# A nanobody against a Streptomyces DUF4303 protein

A tryptophan on one of the target's helices stands out at this site, surrounded by framework and CDR3 side chains of the starting nanobody. The target is a DUF4303 domain-containing protein from an unclassified Streptomyces.

Target sequence: MDFNILQREVRQAARDAFVELTEQYPDQVCGYALYSDADAITICCAANTRDHLTRMQAHDPADADLYVWSPPEWAFEGIAAQRFDEFCTQLREYEWACRNRDDFDPDVLRNQVYETCVAALDSLAHGGFFGGPDRESVVVFIVSDDEEPKRDRRWIQRLNPPHLARQYDGLSSRH

Starting nanobody: QVQLQESGGGLVQAGGSLRLSCAASGNIFRKYSMGWYRQAPGKEREFVAAILLFDRTDYADSVKGRFTISRDNAKNTVYLQMNSLKPEDTAVYYCASGGLRYWGQGTQVTVSS

The predicted pose of the binder on its target:
Amino acid sequence: MDFNILQREVRQAARDAFVELTEQYPDQVCGYALYSDADAITICCAANTRDHLTRMQAHDPADADLYVWSPPEWAFEGIAAQRFDEFCTQLREYEWACRNRDDFDPDVLRNQVYETCVAALDSLAHGGFFGGPDRESVVVFIVSDDEEPKRDRRWIQRLNPPHLARQYDGLSSRH
Amino acid sequence: QVQLQESGGGLVQAGGSLRLSCAASGNIFRKYSMGWYRQAPGKEREFVAAILLFDRTDYADSVKGRFTISRDNAKNTVYLQMNSLKPEDTAVYYCASGGLRYWGQGTQVTVSS
């Protein structure tokens, strides 16, 4: 399995999905995410809009800041999955082929896939796709139903400018 | 501990239908994709169907259009509805999850001509 090729493919698929959204919702997209699962055999996108964020914050002002950073609460979940189908199929086939090898560790594989997704988003961020250092849009990678606070914080810090990362950290420190 | 338990297998005539169930322990059910595999005598275990994140589904070509995978989150259960069964569908059917780490014991499906 060549994870450098996978990273380029994930980067392109994510970019194309997010371009489609920003064209459909000009000046509205305020959150961008990739999703995977605890097996790391699915990759799809999520996105948020200012209108949706405002409605959620008005409905639940006590948790207003959490709606900024929580893709399960965003306007669009599980979108653009078809753009990832070919390499997700390759991941499942690779796992199947390796399942009986003594040197195969499924936890190593899943973490390689997660790093591939985060690196793809980070590459887009460094290229300026999400905006400059003063942007207010957030970028998130999430593993569905498998929250890991230290890991998730490191991903947020890597993918977002310092002022947004500090906003997230202030939220997390209230735990 | 993690548990997957299949049920619903049996003997059925060609053209008939069966519904398999896989009950999963609560922690793994929502966390992982769930899949069905089967093994006919003398053959390698093969993929049948999977239900993935956001209820996306995938099927082996040999069962597409005849089999439907679904889930019931309230019961922590995945189903495989098998219609238009053929003798070549005869196999032990296994439920799997967690990157193929967790397997059920299997349930026999036998399709007579």

Every structure, and every gain, loss or tie, is a computational estimate rather than a measurement. Numbering is sequential along each chain and follows no antibody scheme. Each round makes substitutions in the parent sequence, the best binder so far.

## CDR2 and CDR3 against the strands and helices

Round 1. The L53M/F54M variant is predicted to bind far more weakly than the starting design. Binder L53 lies against target Y35, S36, T42 and S144, and binder F54 against target Y35, C44, E77 and G78. The variant cannot be placed reliably. Flexible methionines may fit this surface poorly, though either substitution could be responsible.

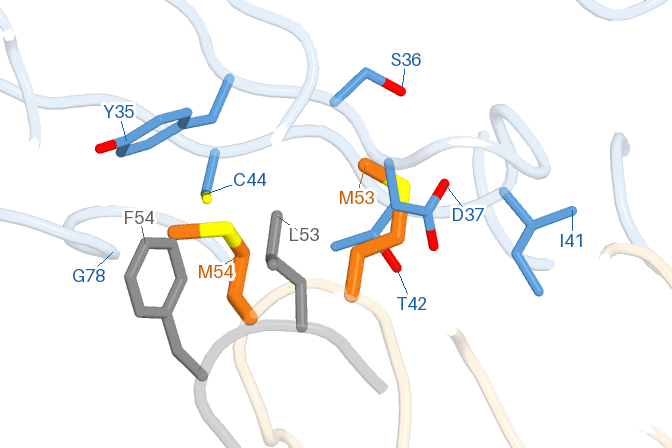
L53M/F54M overlaid on the parent pose near target Y35, T42 and C44, with old side chains gray, new ones orange and target residues blue. Only one of the repeated predictions is pictured each time, with dashes for its possible hydrogen bonds; the discussion ignores those that don't recur across predictions.

Round 2. Swap in L100V and the nanobody ends up a stronger predicted binder. Like leucine, valine touches target E95, W96 and R99, while binder S33 trades its hydrogen bond to target D37 and its backbone bond to D39 for a side-chain bond to D39. These contacts do not clearly explain the gain. L100V is carried forward.

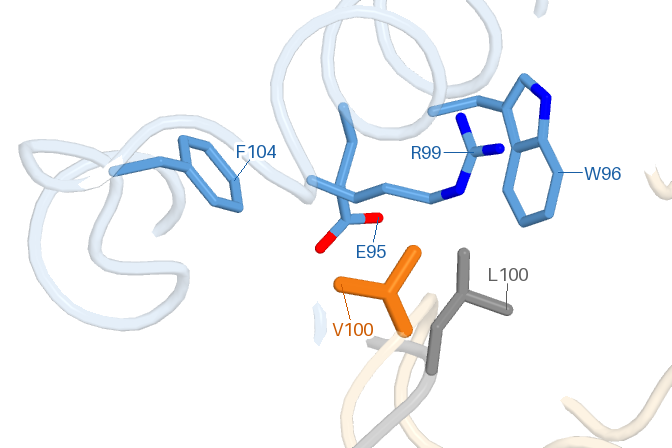
L100V beside target E95, W96 and R99.

Round 3. With R56M, computed binding weakens sharply. Binder R56 rests on target A81 and forms a salt bridge with D85. Methionine offers a long side chain without the charge, and no dependable pose emerges, suggesting that the ion pair matters.

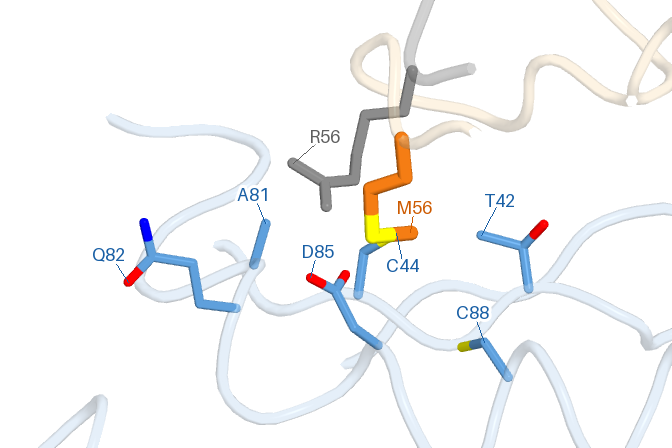
R56M near target A81, Q82 and D85.

Round 4. The model reports impaired binding for F54Q. Glutamine hydrogen-bonds to target Y35 and still touches E77 and G78, but loses C44. Binder S33 also switches from target D39 to D37. The new polar contact apparently cannot replace the ring's packing.

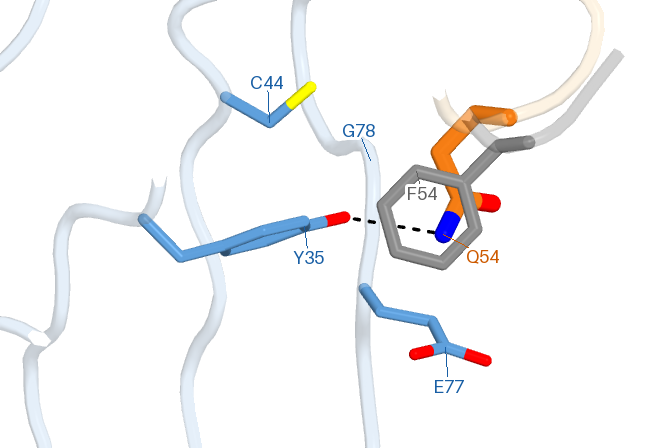
F54Q among target Y35, C44, E77 and G78.

## CDR1 at the acidic loops, with CDR2 and CDR3

Round 5. Against the parent sequence, K31R/R56M is predicted to bind far more weakly. In the parent, binder K31 pairs with target D146 and binder R56 with target D85; the variant has no reliable placement. R56M alone has the same effect, so this says little about K31R.

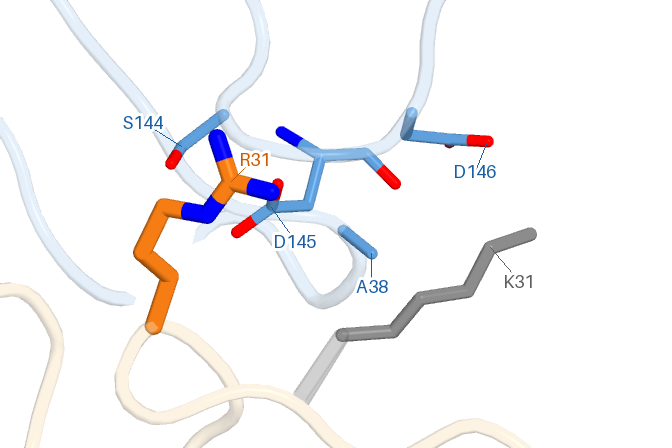
K31R overlaid on the parent pose near target A38 and D146.

Round 6. Swapping in R30K/V100R gives a much weaker modelled binder, with no convincing pose. Binder R30 only grazes target D145, whereas binder V100 sits against target E95, W96 and R99. A long cation beside R99 could crowd and repel, but the substitutions are not separated.

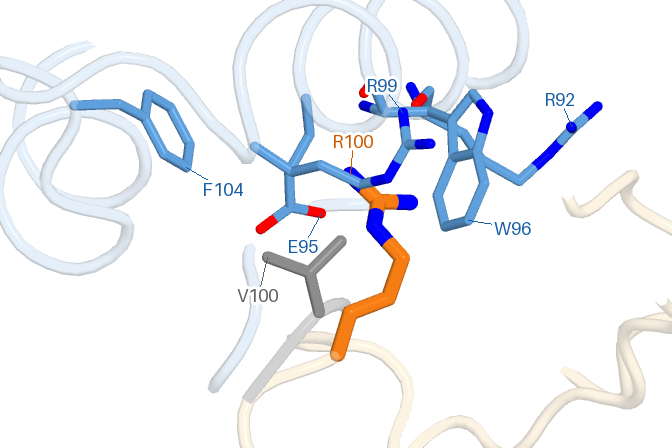
V100R overlaid on the parent pose near target E95, W96 and R99.

Round 7. With F29L/K31R, predicted binding improves greatly. Binder position 29 makes no lasting target contact before or after. At position 31, the salt bridge to target D146 gives way to packing against D145 and D146, with a new backbone-to-backbone hydrogen bond to A38.

Binder R30 gains a backbone hydrogen bond to target S144, binder S33 bonds to target D37 and T42 instead of D39, and binder L52 leaves target I41. CDR1 seems to settle differently, though this round alone cannot assign the credit. Both substitutions join the parent sequence.

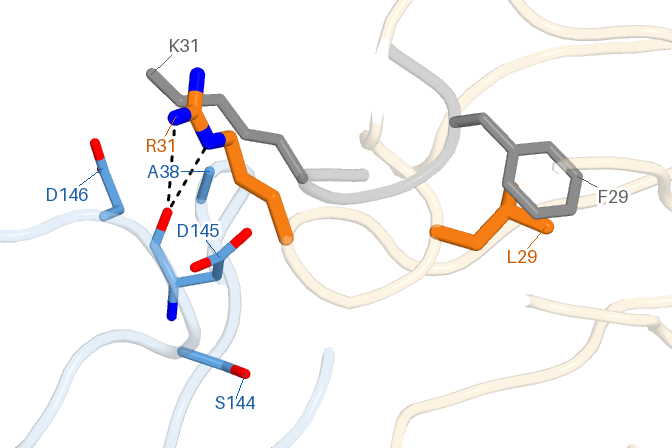
F29L/K31R with target A38, S144, D145 and D146.

Round 8. The model reports severely impaired binding for L53N/R56H, and no trustworthy pose. In the parent, binder L53 contacts target D37, T42 and S144, and binder R56 contacts target A81, Q82 and D85. Polar asparagine may spoil the packing, while short, mostly neutral histidine is unlikely to preserve the salt bridge.

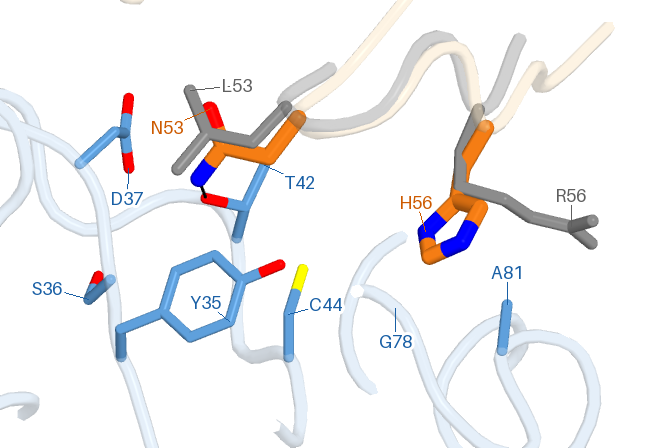
L53N/R56H near target D37, T42 and A81.

Round 9. The S33Q/L52W variant is expected to bind far more weakly than its parent. Binder S33 hydrogen-bonds to target D37 and T42, and binder L52 fits against target T42 and C88. Both replacements are larger, so crowding may explain why the pose becomes uncertain.

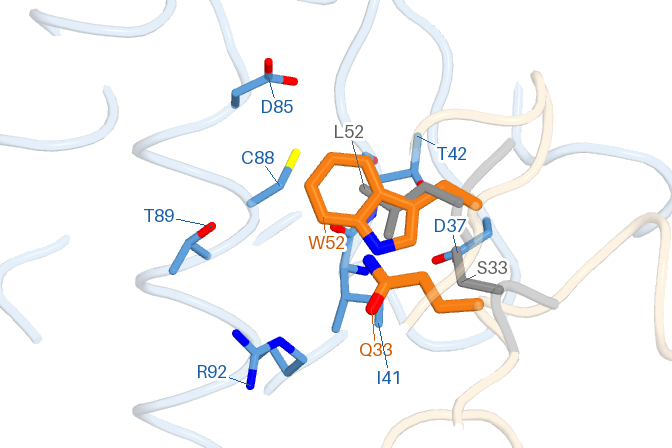
S33Q/L52W overlaid on the parent pose near target D37, T42 and C88.

## The helix face and the target loops

Round 10. Swap in D58S and predicted binding ends up far weaker. Binder D58 forms a salt bridge with target R92 and a hydrogen bond with T89. Serine is shorter and neutral, which plausibly removes an anchor, and the variant finds no clear pose.

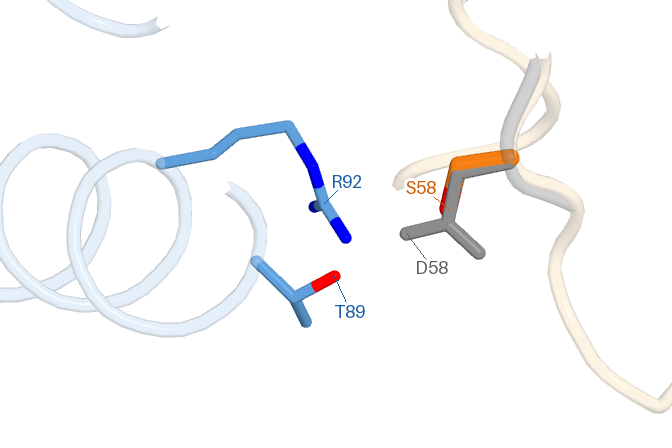
D58S overlaid on the parent pose beside target T89 and R92.

Round 11. With R31K, computed binding holds about steady. Lysine keeps the backbone bond to target A38 and the packing against A38, D145 and D146, and restores the D146 salt bridge. Since either cation serves, the gain in round 7 appears to come mainly from F29L, perhaps through the shape of CDR1. The parent sequence keeps R31.

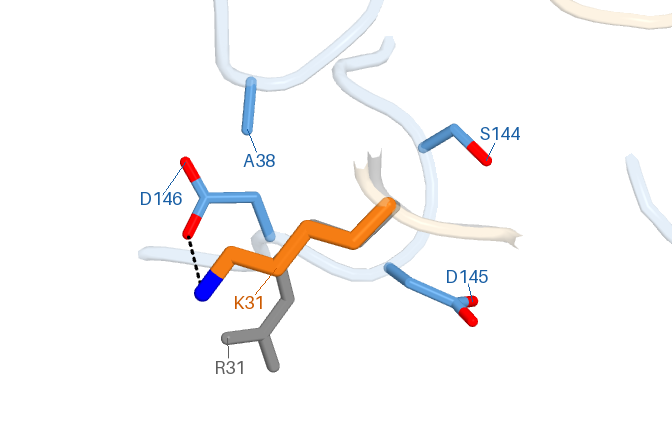
R31K beside target A38, D145 and D146.

Round 12. The model's output for Y32L is greatly impaired binding. Binder Y32 lies against target A38 and D39, and with leucine the complex has no settled arrangement. Hydrophobicity alone seems insufficient to replace the tyrosine.

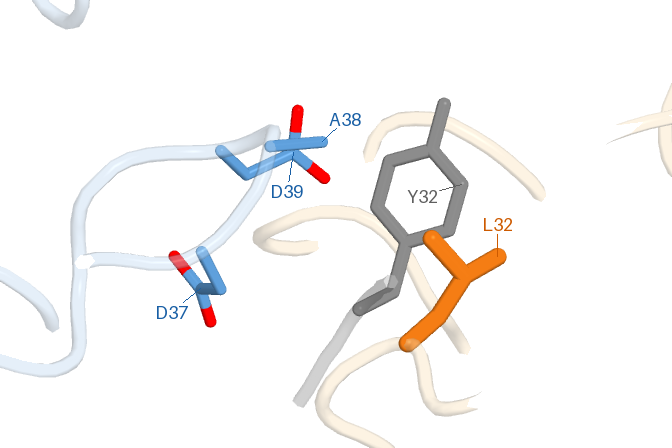
Y32L overlaid on the parent pose near target A38 and D39.

Round 13. Compared with its parent, L52T/D58E is predicted to bind far more weakly. Threonine keeps target T42 but loses C88. Glutamate retains the bonds to target T89 and R92, yet brings its negative charge close to E93. Binder S33 also loses its bond to target T42, and binder L53 its contact with target S144. Reduced packing and repulsion could both contribute.

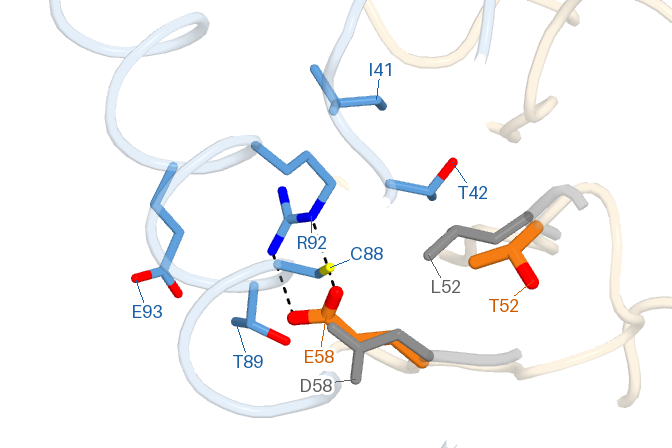
L52T/D58E with target T42, C88, R92 and E93.

Round 14. Swap in Y32N and the modelled binder ends up much weaker. Where tyrosine covers target A38 and D39, asparagine merely brushes A38, S144 and D145. Binder R30 and R31 lose their backbone hydrogen bonds and binder L52 leaves target C88, although binder L53 gains target Y35. Together with Y32L, this suggests that the ring helps seat the whole loop.

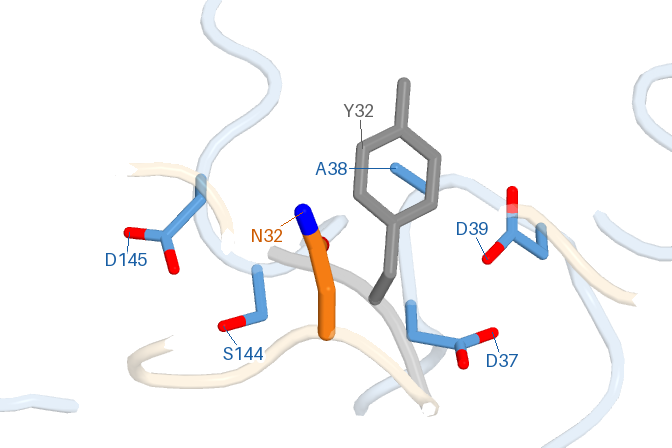
Y32N near target A38, D39, S144 and D145.

## CDR2 packing and the CDR3 edge

Round 15. With R56P/R101K, predicted binding drops steeply and the pose is unresolved. Proline removes the charge that pairs with target D85 and constrains the backbone. Binder R101 forms salt bridges with target D39 and D107, despite lying near target R110, and lysine may not reproduce them. Its own effect remains unknown.

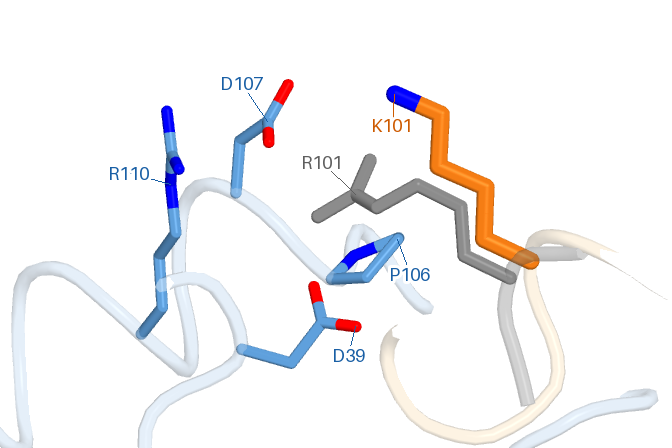
R101K overlaid on the parent pose near target D39, D107 and R110.

Round 16. The model reports heavily impaired binding for L53A/D58N, with no credible placement. Alanine offers less surface to target D37, T42 and S144, and asparagine lacks the charge for target R92. Either loss might suffice.

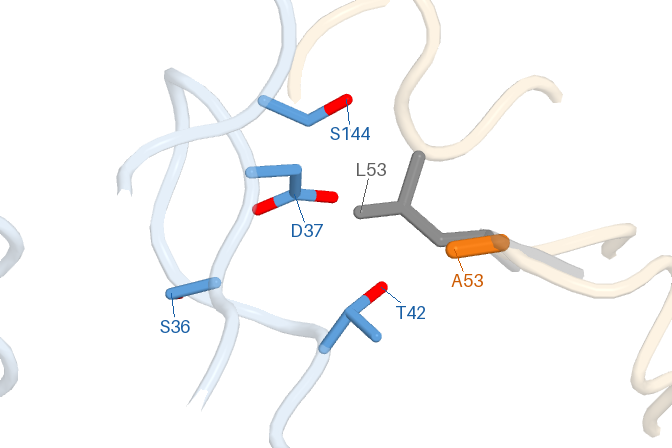
L53A overlaid on the parent pose near target D37, T42 and S144.

Round 17. The L53H variant is computed to bind far more weakly than its parent. Leucine's fit against target D37, T42 and S144 gives way to an uncertain pose. Although these neighbours are polar, the space seems to suit a branched aliphatic side chain better than a polar ring.

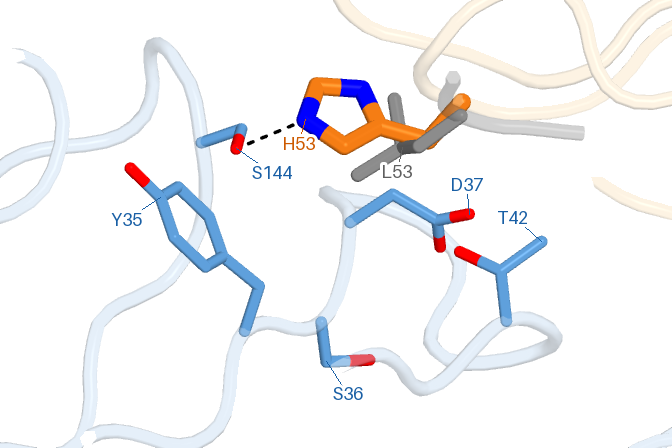
L53H among target Y35, D37, T42 and S144.

Round 18. Swapping in F54M/V100A leaves a far weaker predicted binder. Methionine keeps target E77 but loses Y35, C44 and G78, while alanine still touches target W96 as valine does. Binder L53 gains target Y35, and binder R56 loses target Q82. The missing ring is a likely contributor, in line with F54Q, but V100A may share the cost.

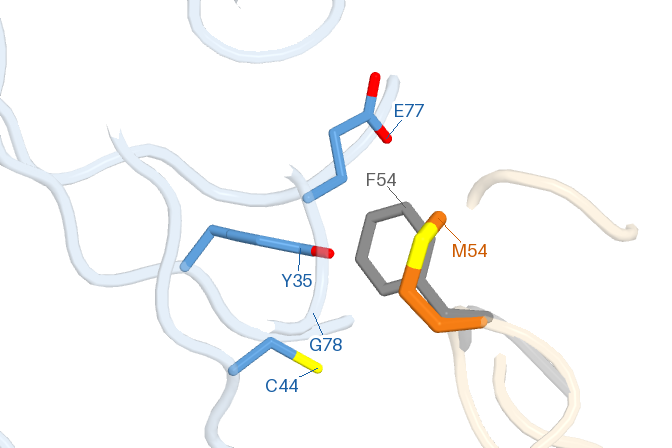
F54M with target Y35, C44, E77 and G78.

## The whole interface

The best design carries F29L/K31R/L100V and is predicted to bind far better than the start, with a confidently modelled interface.

Final sequence: QVQLQESGGGLVQAGGSLRLSCAASGNILRRYSMGWYRQAPGKEREFVAAILLFDRTDYADSVKGRFTISRDNAKNTVYLQMNSLKPEDTAVYYCASGGVRYWGQGTQVTVSS

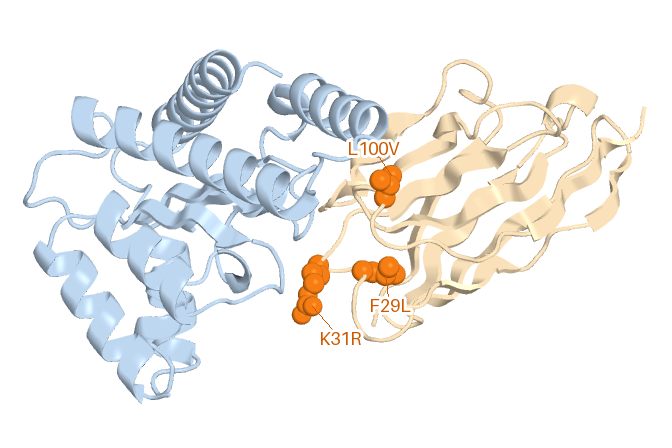
The final complex, with the target pale blue, the binder pale orange and the F29L/K31R/L100V side chains as orange spheres.

In CDR2, the predictions favor close nonpolar packing beside matched charges. That means leucines at 52 and 53 around target T42, phenylalanine at 54 against target Y35 and C44, arginine at 56 for target D85, and aspartate at 58 for target T89 and R92.

In CDR1, they favor leucine at 29, despite its lack of steady contact, either arginine or lysine at 31, and tyrosine at 32 against target A38 and D39. The small serine at 33 supplies hydrogen bonds, though it is never changed alone.

At target W96, they prefer valine to leucine at binder position 100, alongside the untested framework residues Y37, R45 and W103. Binder R101 complements target D39 and D107.

The predictions argue against neutralizing binder positions 56 or 58, removing the rings at 32 or 54, and replacing leucine at 53. Paired substitutions also suggest caution with extra bulk at 33 and 52, a longer acid at 58, and positive charge at 100.